# Side-chain substitutions in a minibinder against polysaccharide deacetylase

The residue to look at first on this polysaccharide deacetylase is a loop asparagine, whose amide can both donate and accept hydrogen bonds. The 78-residue helical minibinder discussed here lies across that loop and the target's N-terminal helix. All structures and binding effects below come from computation, not experiment.

Target sequence: MAEGYVQHQKKQADKIIRITERLYMERGMEGFTIGDIADGAEITRATVYNYFSCKEDILWAIFFGKMDGLLLRLNEKFKDANTTFERLRAYAEANYEYYNEDPTFAIFFDLFHTIFATANAKPEDFWDNPYNTSNWRPGKTIRMFTEHFHDGSVKADLDPDSTVVSYYYAFLGTVSFTFKNKDELSKFYGLDYLKVARTQIEWILQSIKA

Starting binder: MLERAYEAVYRSRSVEPRDELERLLRELREFKEAVSAAIDDWLEGRSDLTVEEAQQYAVVKLPLAFSIKEVERKLAAQ

This is the structural model for those sequences.
Amino acid sequence: MAEGYVQHQKKQADKIIRITERLYMERGMEGFTIGDIADGAEITRATVYNYFSCKEDILWAIFFGKMDGLLLRLNEKFKDANTTFERLRAYAEANYEYYNEDPTFAIFFDLFHTIFATANAKPEDFWDNPYNTSNWRPGKTIRMFTEHFHDGSVKADLDPDSTVVSYYYAFLGTVSFTFKNKDELSKFYGLDYLKVARTQIEWILQSIKA
Amino acid sequence: MLERAYEAVYRSRSVEPRDELERLLRELREFKEAVSAAIDDWLEGRSDLTVEEAQQYAVVKLPLAFSIKEVERKLAAQ
């Protein structure tokens, strides 16, 4: 009984999240209401409010749900990554697979930083959010690579923190920017956006490799 | 521990006396912390849990947050 109740709550929350993501992608933030979400999920407004206080809360849940998806792929790739360099490459490969599967991740990651993390946002508001079910934090991502950094697989003169942070932000920047310009890249250059991002990251990985 | 966390979430629907609500709130917070630690251990390779088992911990985390919020609301109304 208790387990069935918990599973039902999760299923209902997930449905609200999926419907909201669709409405957001189709209409933008100002183009739909809680009522539209309720209608799409075939529930009442009161039922939506049992799970979320406002539309913004649901957008946080969308972002963290997408982070969960990425983290599951990272865990899978990291099982066979025994060196710092292998973990850096595994990070890239997990991301390439995830962006092929759900390219909207780039949109919600940018949205999160632009709308929800601007002015007066504090780091703890970001990761203590109840919809952060995977306990995602940028610091954890950084520690995955800086812990045991100098294991012979990367150049000996590299600073762990600056190298890993630079790699992480270069990855985010190139994928986000190439995604935003994917139609231009295809139309004018005949190039897939993720192939362009991958090429740049390979240059960086070769510069890091021992 | 997961079954006990499920039971605490379920009880949060019906508990009303202030002393019991305060006890339940402490239990829910302790379960939330324990679930969060288990997820961290799994993500960092310190756990024998399968992906499926770890996902069950992730599943209960959001209901725990809902229950904490509801119990806090009931306490504030008293």

At the start, binder helix 1 rests on the target's N-terminal helix, helix 2 meets the loop at the asparagine, N135, and helix 3 spans both surfaces. Each round modifies the working design, meaning the best variant so far, and is judged against it.

## Round 1: D to H at position 40, V to W at position 60

With these substitutions, the modelled association with the target seems to deteriorate. Binder D40 in helix 2 hydrogen-bonds to target N135 and forms a salt bridge with K140, while binder V60 in helix 3 touches target V6. The variant cannot be placed reliably. Either the lost negative charge or the added bulk could be responsible, and neither substitution is kept.

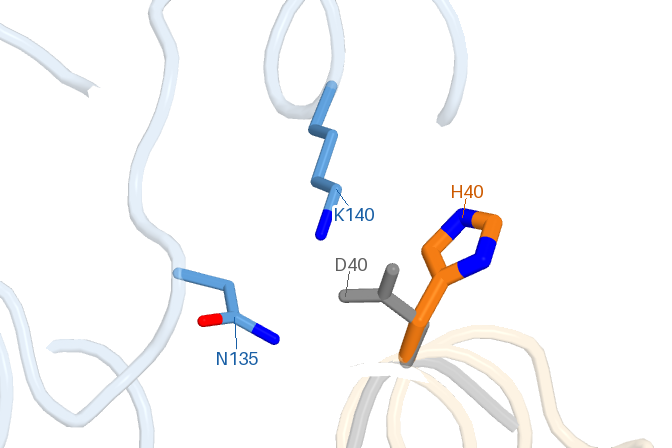
D to H at position 40, overlaid on the earlier pose, with the old side chain gray, the new one orange, and target N135 and K140 blue. Here and below, any dashes link polar atoms that lie close in one sampled model; the discussion ignores those that don't recur across predictions.

## Round 2: Y to W at position 6

This substitution reduces predicted affinity for the target. Binder Y6 in helix 1 lies against target A2, E3 and V6. Tryptophan yields no dependable binding geometry, perhaps because its larger ring fits that patch poorly, so Y6 stays.

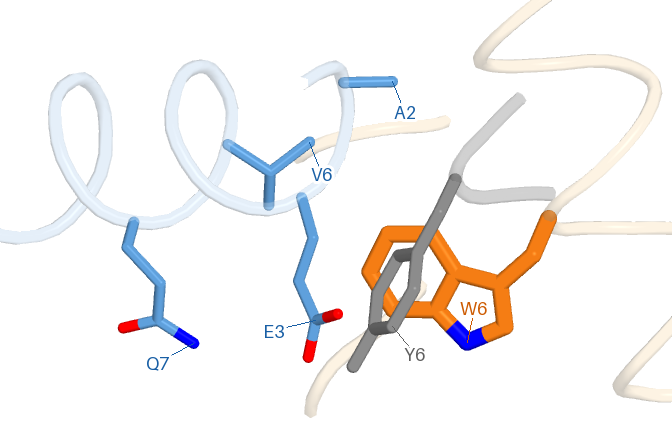
Y to W at position 6, beside target A2, E3, V6 and Q7.

## Round 3: L to Y at position 62

The modelled interface after this substitution is plausibly far less stable. Binder L62 in helix 3 nestles against target loop residues P130, Y131 and T133. The variant's position is uncertain, but a rigid ring with a polar tip may be hard to accommodate there. Leucine remains.

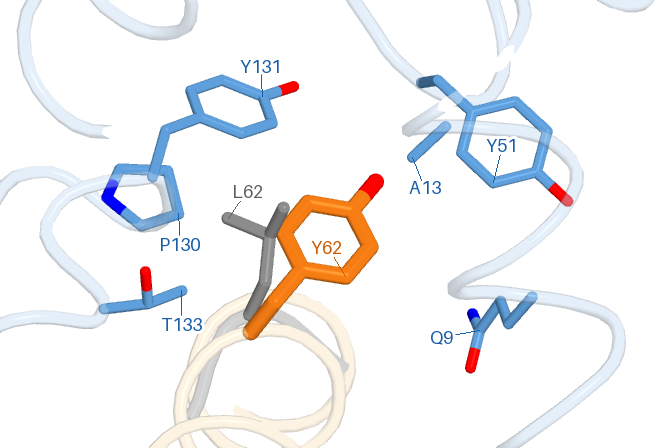
L to Y at position 62, with target Y51, P130, Y131 and T133.

## Round 4: Y to E at position 10

Against the working design, this substitution is predicted to leave a poorer binder. Binder Y10 in helix 1 covers target M1, A2 and Y5. Glutamate gives no convincing complex, presumably because a carboxylate replaces a broad packing surface, and it is dropped.

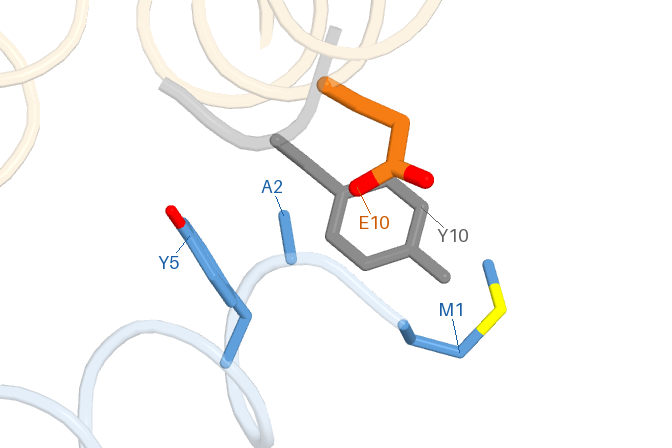
Y to E at position 10, near target M1, A2 and Y5.

## Round 5: V to I at position 9

With isoleucine here, the computed association seems to improve. This helix 1 position touches target Y5 and V6 both before and after, so the extra carbon probably fills the same space more fully. Although binder V60 loses its contact with target V6, I9 enters the working design.

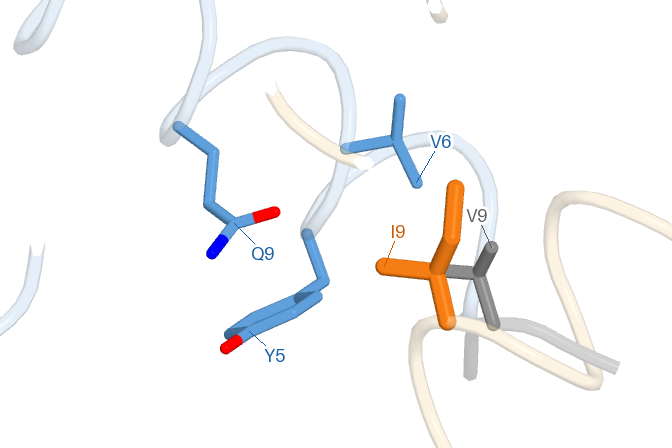
V to I at position 9, facing target Y5, V6 and Q9.

## Round 6: I to Q at position 9

This substitution sharply reduces predicted affinity. Binder I9 offers a nonpolar surface to target Y5 and V6, whereas the glutamine variant has no trustworthy placement. The cost of stripping water from an amide is a likely reason. I9 is retained.

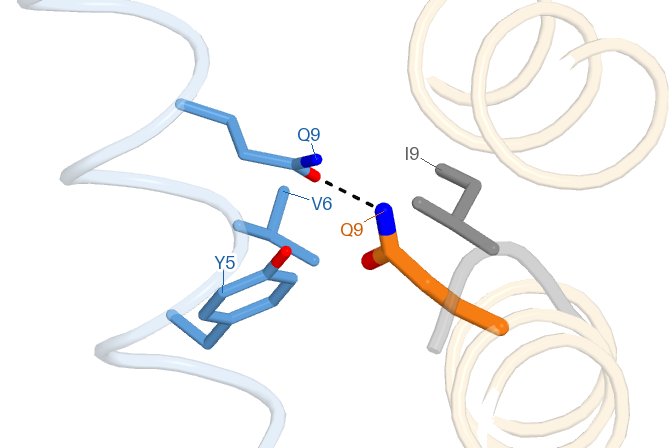
I to Q at position 9, facing target Y5, V6 and Q9.

## Round 7: L to G at position 62, F to S at position 66

After this pair, the computed interface is plausibly much less stable. In the working design, binder L62 touches target Y131, and binder F66, a turn further along, reaches target A13, Y51, F52 and Y131. No reliable complex emerges for the variant. Removing both hydrophobic side chains probably leaves this aromatic patch uncovered, and the pair is discarded.

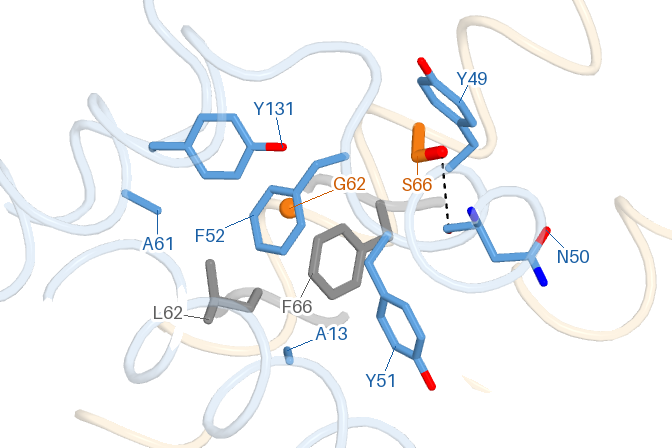
L to G at position 62 and F to S at position 66, with target A13, Y51, F52 and Y131.

## Round 8: P to S at position 63, F to L at position 66

Together these are predicted to make a better binder than the working design. Binder P63 rests on target V6 and Q9; serine keeps the V6 contact and hydrogen-bonds to Q9. Binder L66 holds on to target Y51, trading A13, F52 and Y131 for P130. Elsewhere, binder Y10 slips off target Y5.

The hydrogen bond may help, as may removing a proline from within helix 3, but the leucine's contribution cannot be separated out. Both substitutions carry forward.

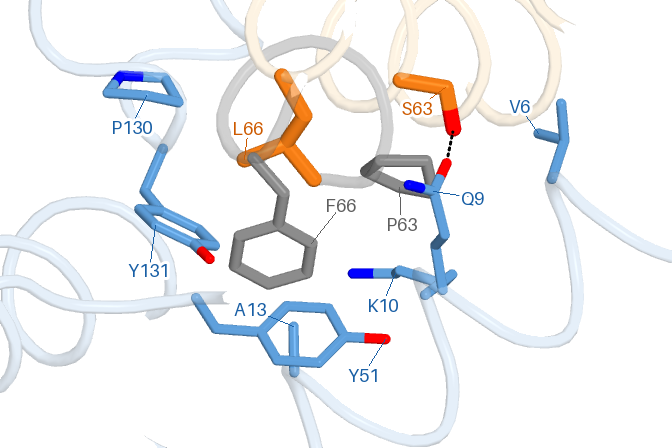
P to S at position 63 and F to L at position 66, with target V6, Q9, Y51 and P130.

## Round 9: K to L at position 61

With leucine here, the predicted association seems to deteriorate severely. Binder K61 in helix 3 lies along target T133 and hydrogen-bonds to N135 and the backbone of N132. A leucine side chain cannot make those bonds, which may explain why the variant has no well-defined binding mode. K61 stays.

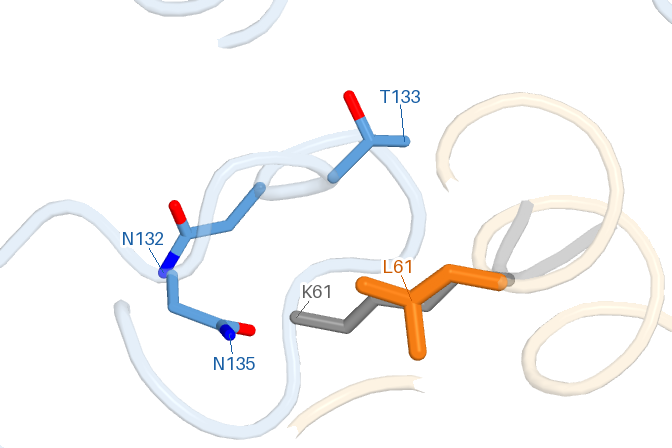
K to L at position 61, overlaid on the earlier pose, with target N132, T133 and N135.

## Round 10: I to M at position 9

This substitution lowers expected affinity. Binder I9 sits against target Y5 and V6, but methionine only grazes V6, and binder Y10 loses target A2. Hydrophobicity alone appears insufficient, with a compact, branched shape fitting better than a long, flexible one. The working design is unchanged.

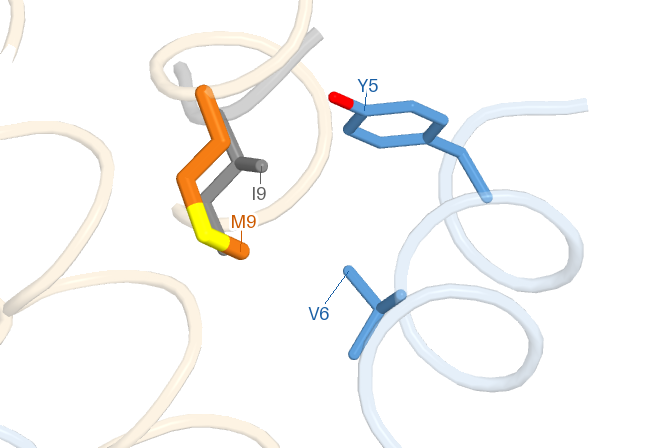
I to M at position 9, beside target Y5 and V6.

## Round 11: A to M at position 58

The modelled interface after this substitution is plausibly more stable. Binder A58 in helix 3 hardly reaches target T133, whereas methionine lies against both T133 and S134. Here the long side chain probably fills a gap beside the loop. M58 joins the working design.

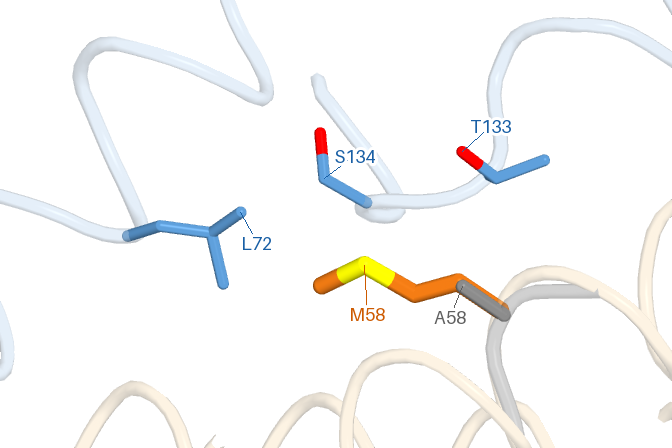
A to M at position 58, with target L72, T133 and S134.

## Round 12: R to L at position 13, S to Q at position 63

This pair is predicted to leave a far poorer binder than the working design. Binder position 13 in helix 1 touches target Y5 with either residue. Binder Q63 contacts target V6 and Q9 but lacks serine's hydrogen bond, and binder L66 loses target Y51. Glutamine may be nudging helix 3 out of place, though losing the arginine could also matter. Neither is adopted.

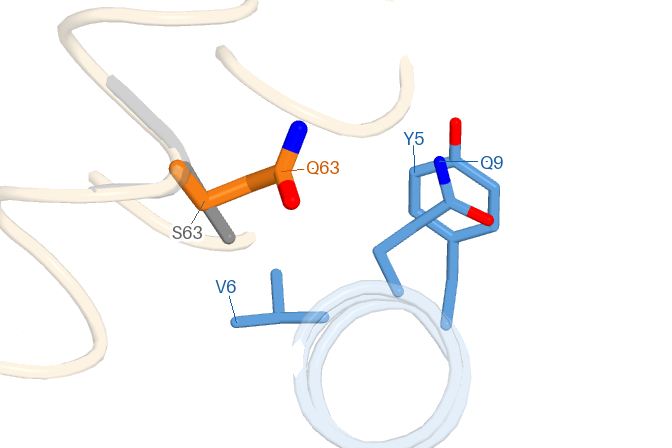
S to Q at position 63, near target Y5, V6 and Q9.

## Round 13: I to V at position 9, L to F at position 43

With these substitutions, the modelled association seems to improve. Binder V9 keeps the contacts with target Y5 and V6. In helix 2, binder L43 touches only target S134, while phenylalanine extends to L71 and N75 too. Binder Y10 also regains target Y5, and binder M58 picks up target D68.

The ring's wider reach is the likelier explanation, since valine ranks below isoleucine in round 5, but F43 is not tested alone. Both go forward.

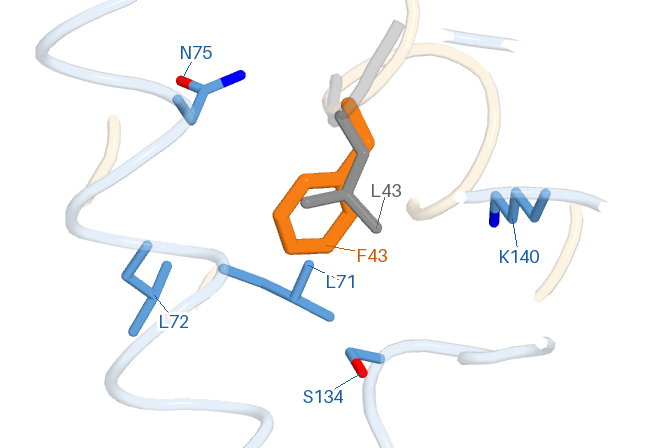
L to F at position 43, with target L71, L72, N75 and S134.

## Round 14: Y to W at position 6, V to I at position 59

These substitutions greatly reduce predicted affinity. Binder W6 keeps target V6 but gives up A2 and E3. In helix 3, binder V59 touches target K10, whereas isoleucine finds no lasting partner. Binder V9 and S63 also lose target V6, and binder Y10 loses target Y5, suggesting a general loosening along the target's N-terminal helix. Tryptophan alone is unfavorable in round 2, but isoleucine's share is unknown. Both are dropped.

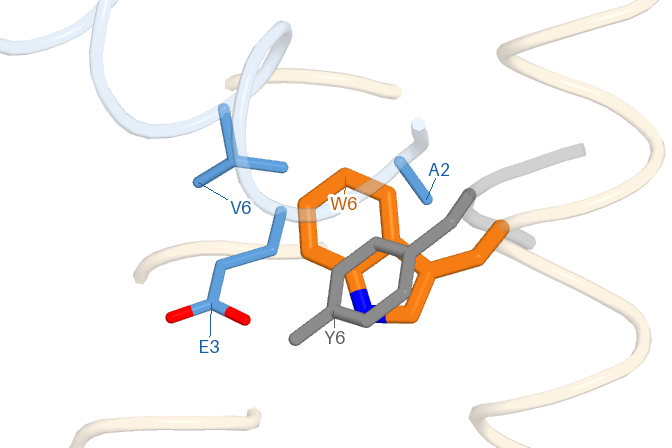
Y to W at position 6, beside target A2, E3 and V6.

## Round 15: I to T at position 39, D to L at position 40

After this helix 2 pair, the computed interface is plausibly less stable. Binder T39 exchanges isoleucine's packing against target S134 for a hydrogen bond to N135. Binder L40 merely brushes target N135, without aspartate's hydrogen bond or its salt bridge to K140. Binder F43 loses target N75, and binder K69 loses target P130. The new bond apparently cannot make up the difference, so I39 and D40 remain.

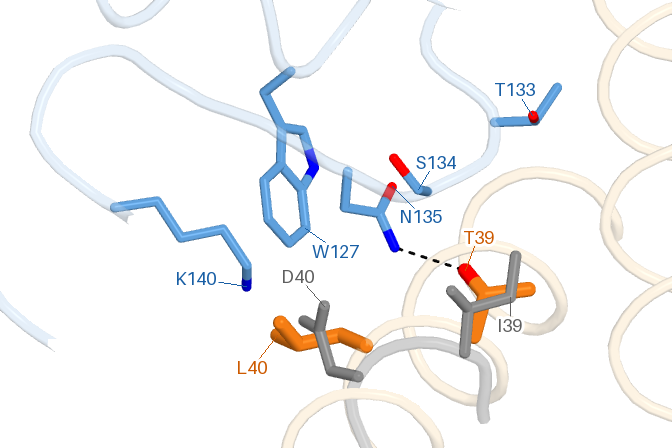
I to T at position 39 and D to L at position 40, with target S134, N135 and K140.

## Round 16: E to N at position 3, Y to P at position 10

Relative to the working design, this pair is predicted to give a poorer binder. Binder position 3 in helix 1 has no persistent target contact either way. Binder P10 still touches target Y5 but loses tyrosine's contact with A2. Proline also lacks the backbone NH that a helix relies on, making it the likelier cause. Neither is kept.

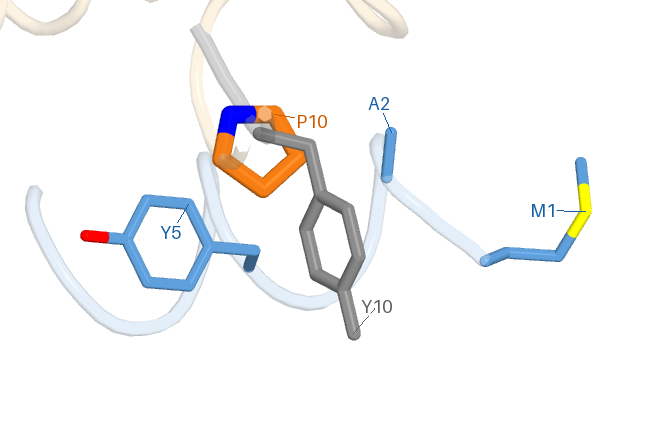
Y to P at position 10, near target M1, A2 and Y5.

## Round 17: E to V at position 7, S to I at position 63

With these substitutions, the predicted association seems to deteriorate. Binder E7 in helix 1 only skims target A2, and valine makes no consistent contact. Binder I63 touches target Q9 but loses both the hydrogen bond and the contact with target V6.

Helix 1 appears to shift as well: binder L2 gains target E3 and V6, binder Y6 moves from those residues to target Y5, and binder V9 loses target V6. Crowding at position 63 is a possible cause, though it is not isolated. The pair is set aside.

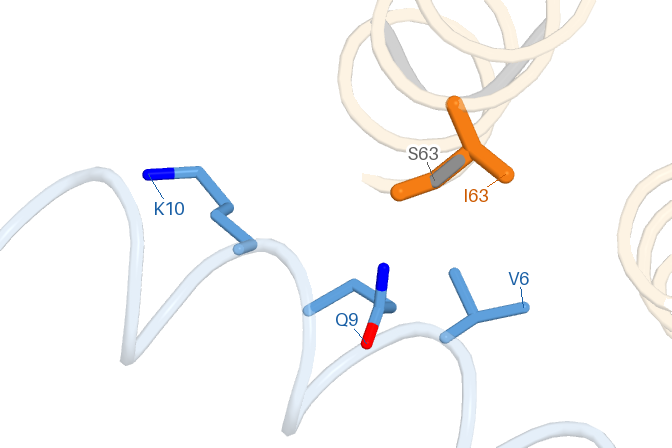
S to I at position 63, with target V6, Q9 and K10.

## The best design overall

The round 13 variant ranks highest and is predicted to bind far better than the start. It carries L to F at position 43, A to M at position 58, P to S at position 63 and F to L at position 66, with position 9 back at valine.

Final binder: MLERAYEAVYRSRSVEPRDELERLLRELREFKEAVSAAIDDWFEGRSDLTVEEAQQYMVVKLSLALSIKEVERKLAAQ

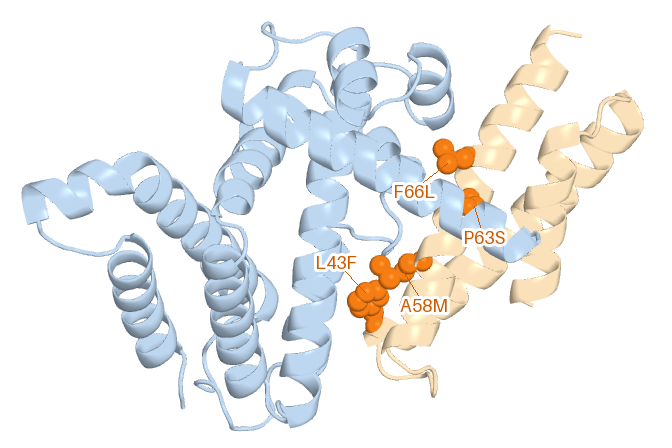
The whole final complex, with the target pale blue, the binder pale orange, and side chains that differ from the start as orange spheres.

## What this target wants from a binder

At the target loop, the predictions favor specific polar partners: binder K61 for target N132 and N135, and binder D40 for target N135 and K140, supported by the backbone of binder S36. Around these they favor hydrophobic side chains with reach, namely binder M58 over target D68, T133 and S134, and binder F43 over target L71, N75 and S134. Leucines at binder positions 62 and 66 cover target Y51, P130 and Y131.

Along the target's N-terminal helix, the predictions favor tyrosines at binder positions 6 and 10, a β-branched hydrophobic residue at 9, and a small hydrogen-bonding serine at 63. The preferences at 40, 43, 63 and 66 rest on paired substitutions and are less certain.

The predictions argue against replacing the loop's charged partners with leucine, putting polar side chains on the packing surfaces at 9 and 66, or placing glutamate or proline at 10. They also disfavor larger rings at 6 and 62 and bulkier residues at 63. Extra size seems to pay mainly where the existing side chain falls short of the target.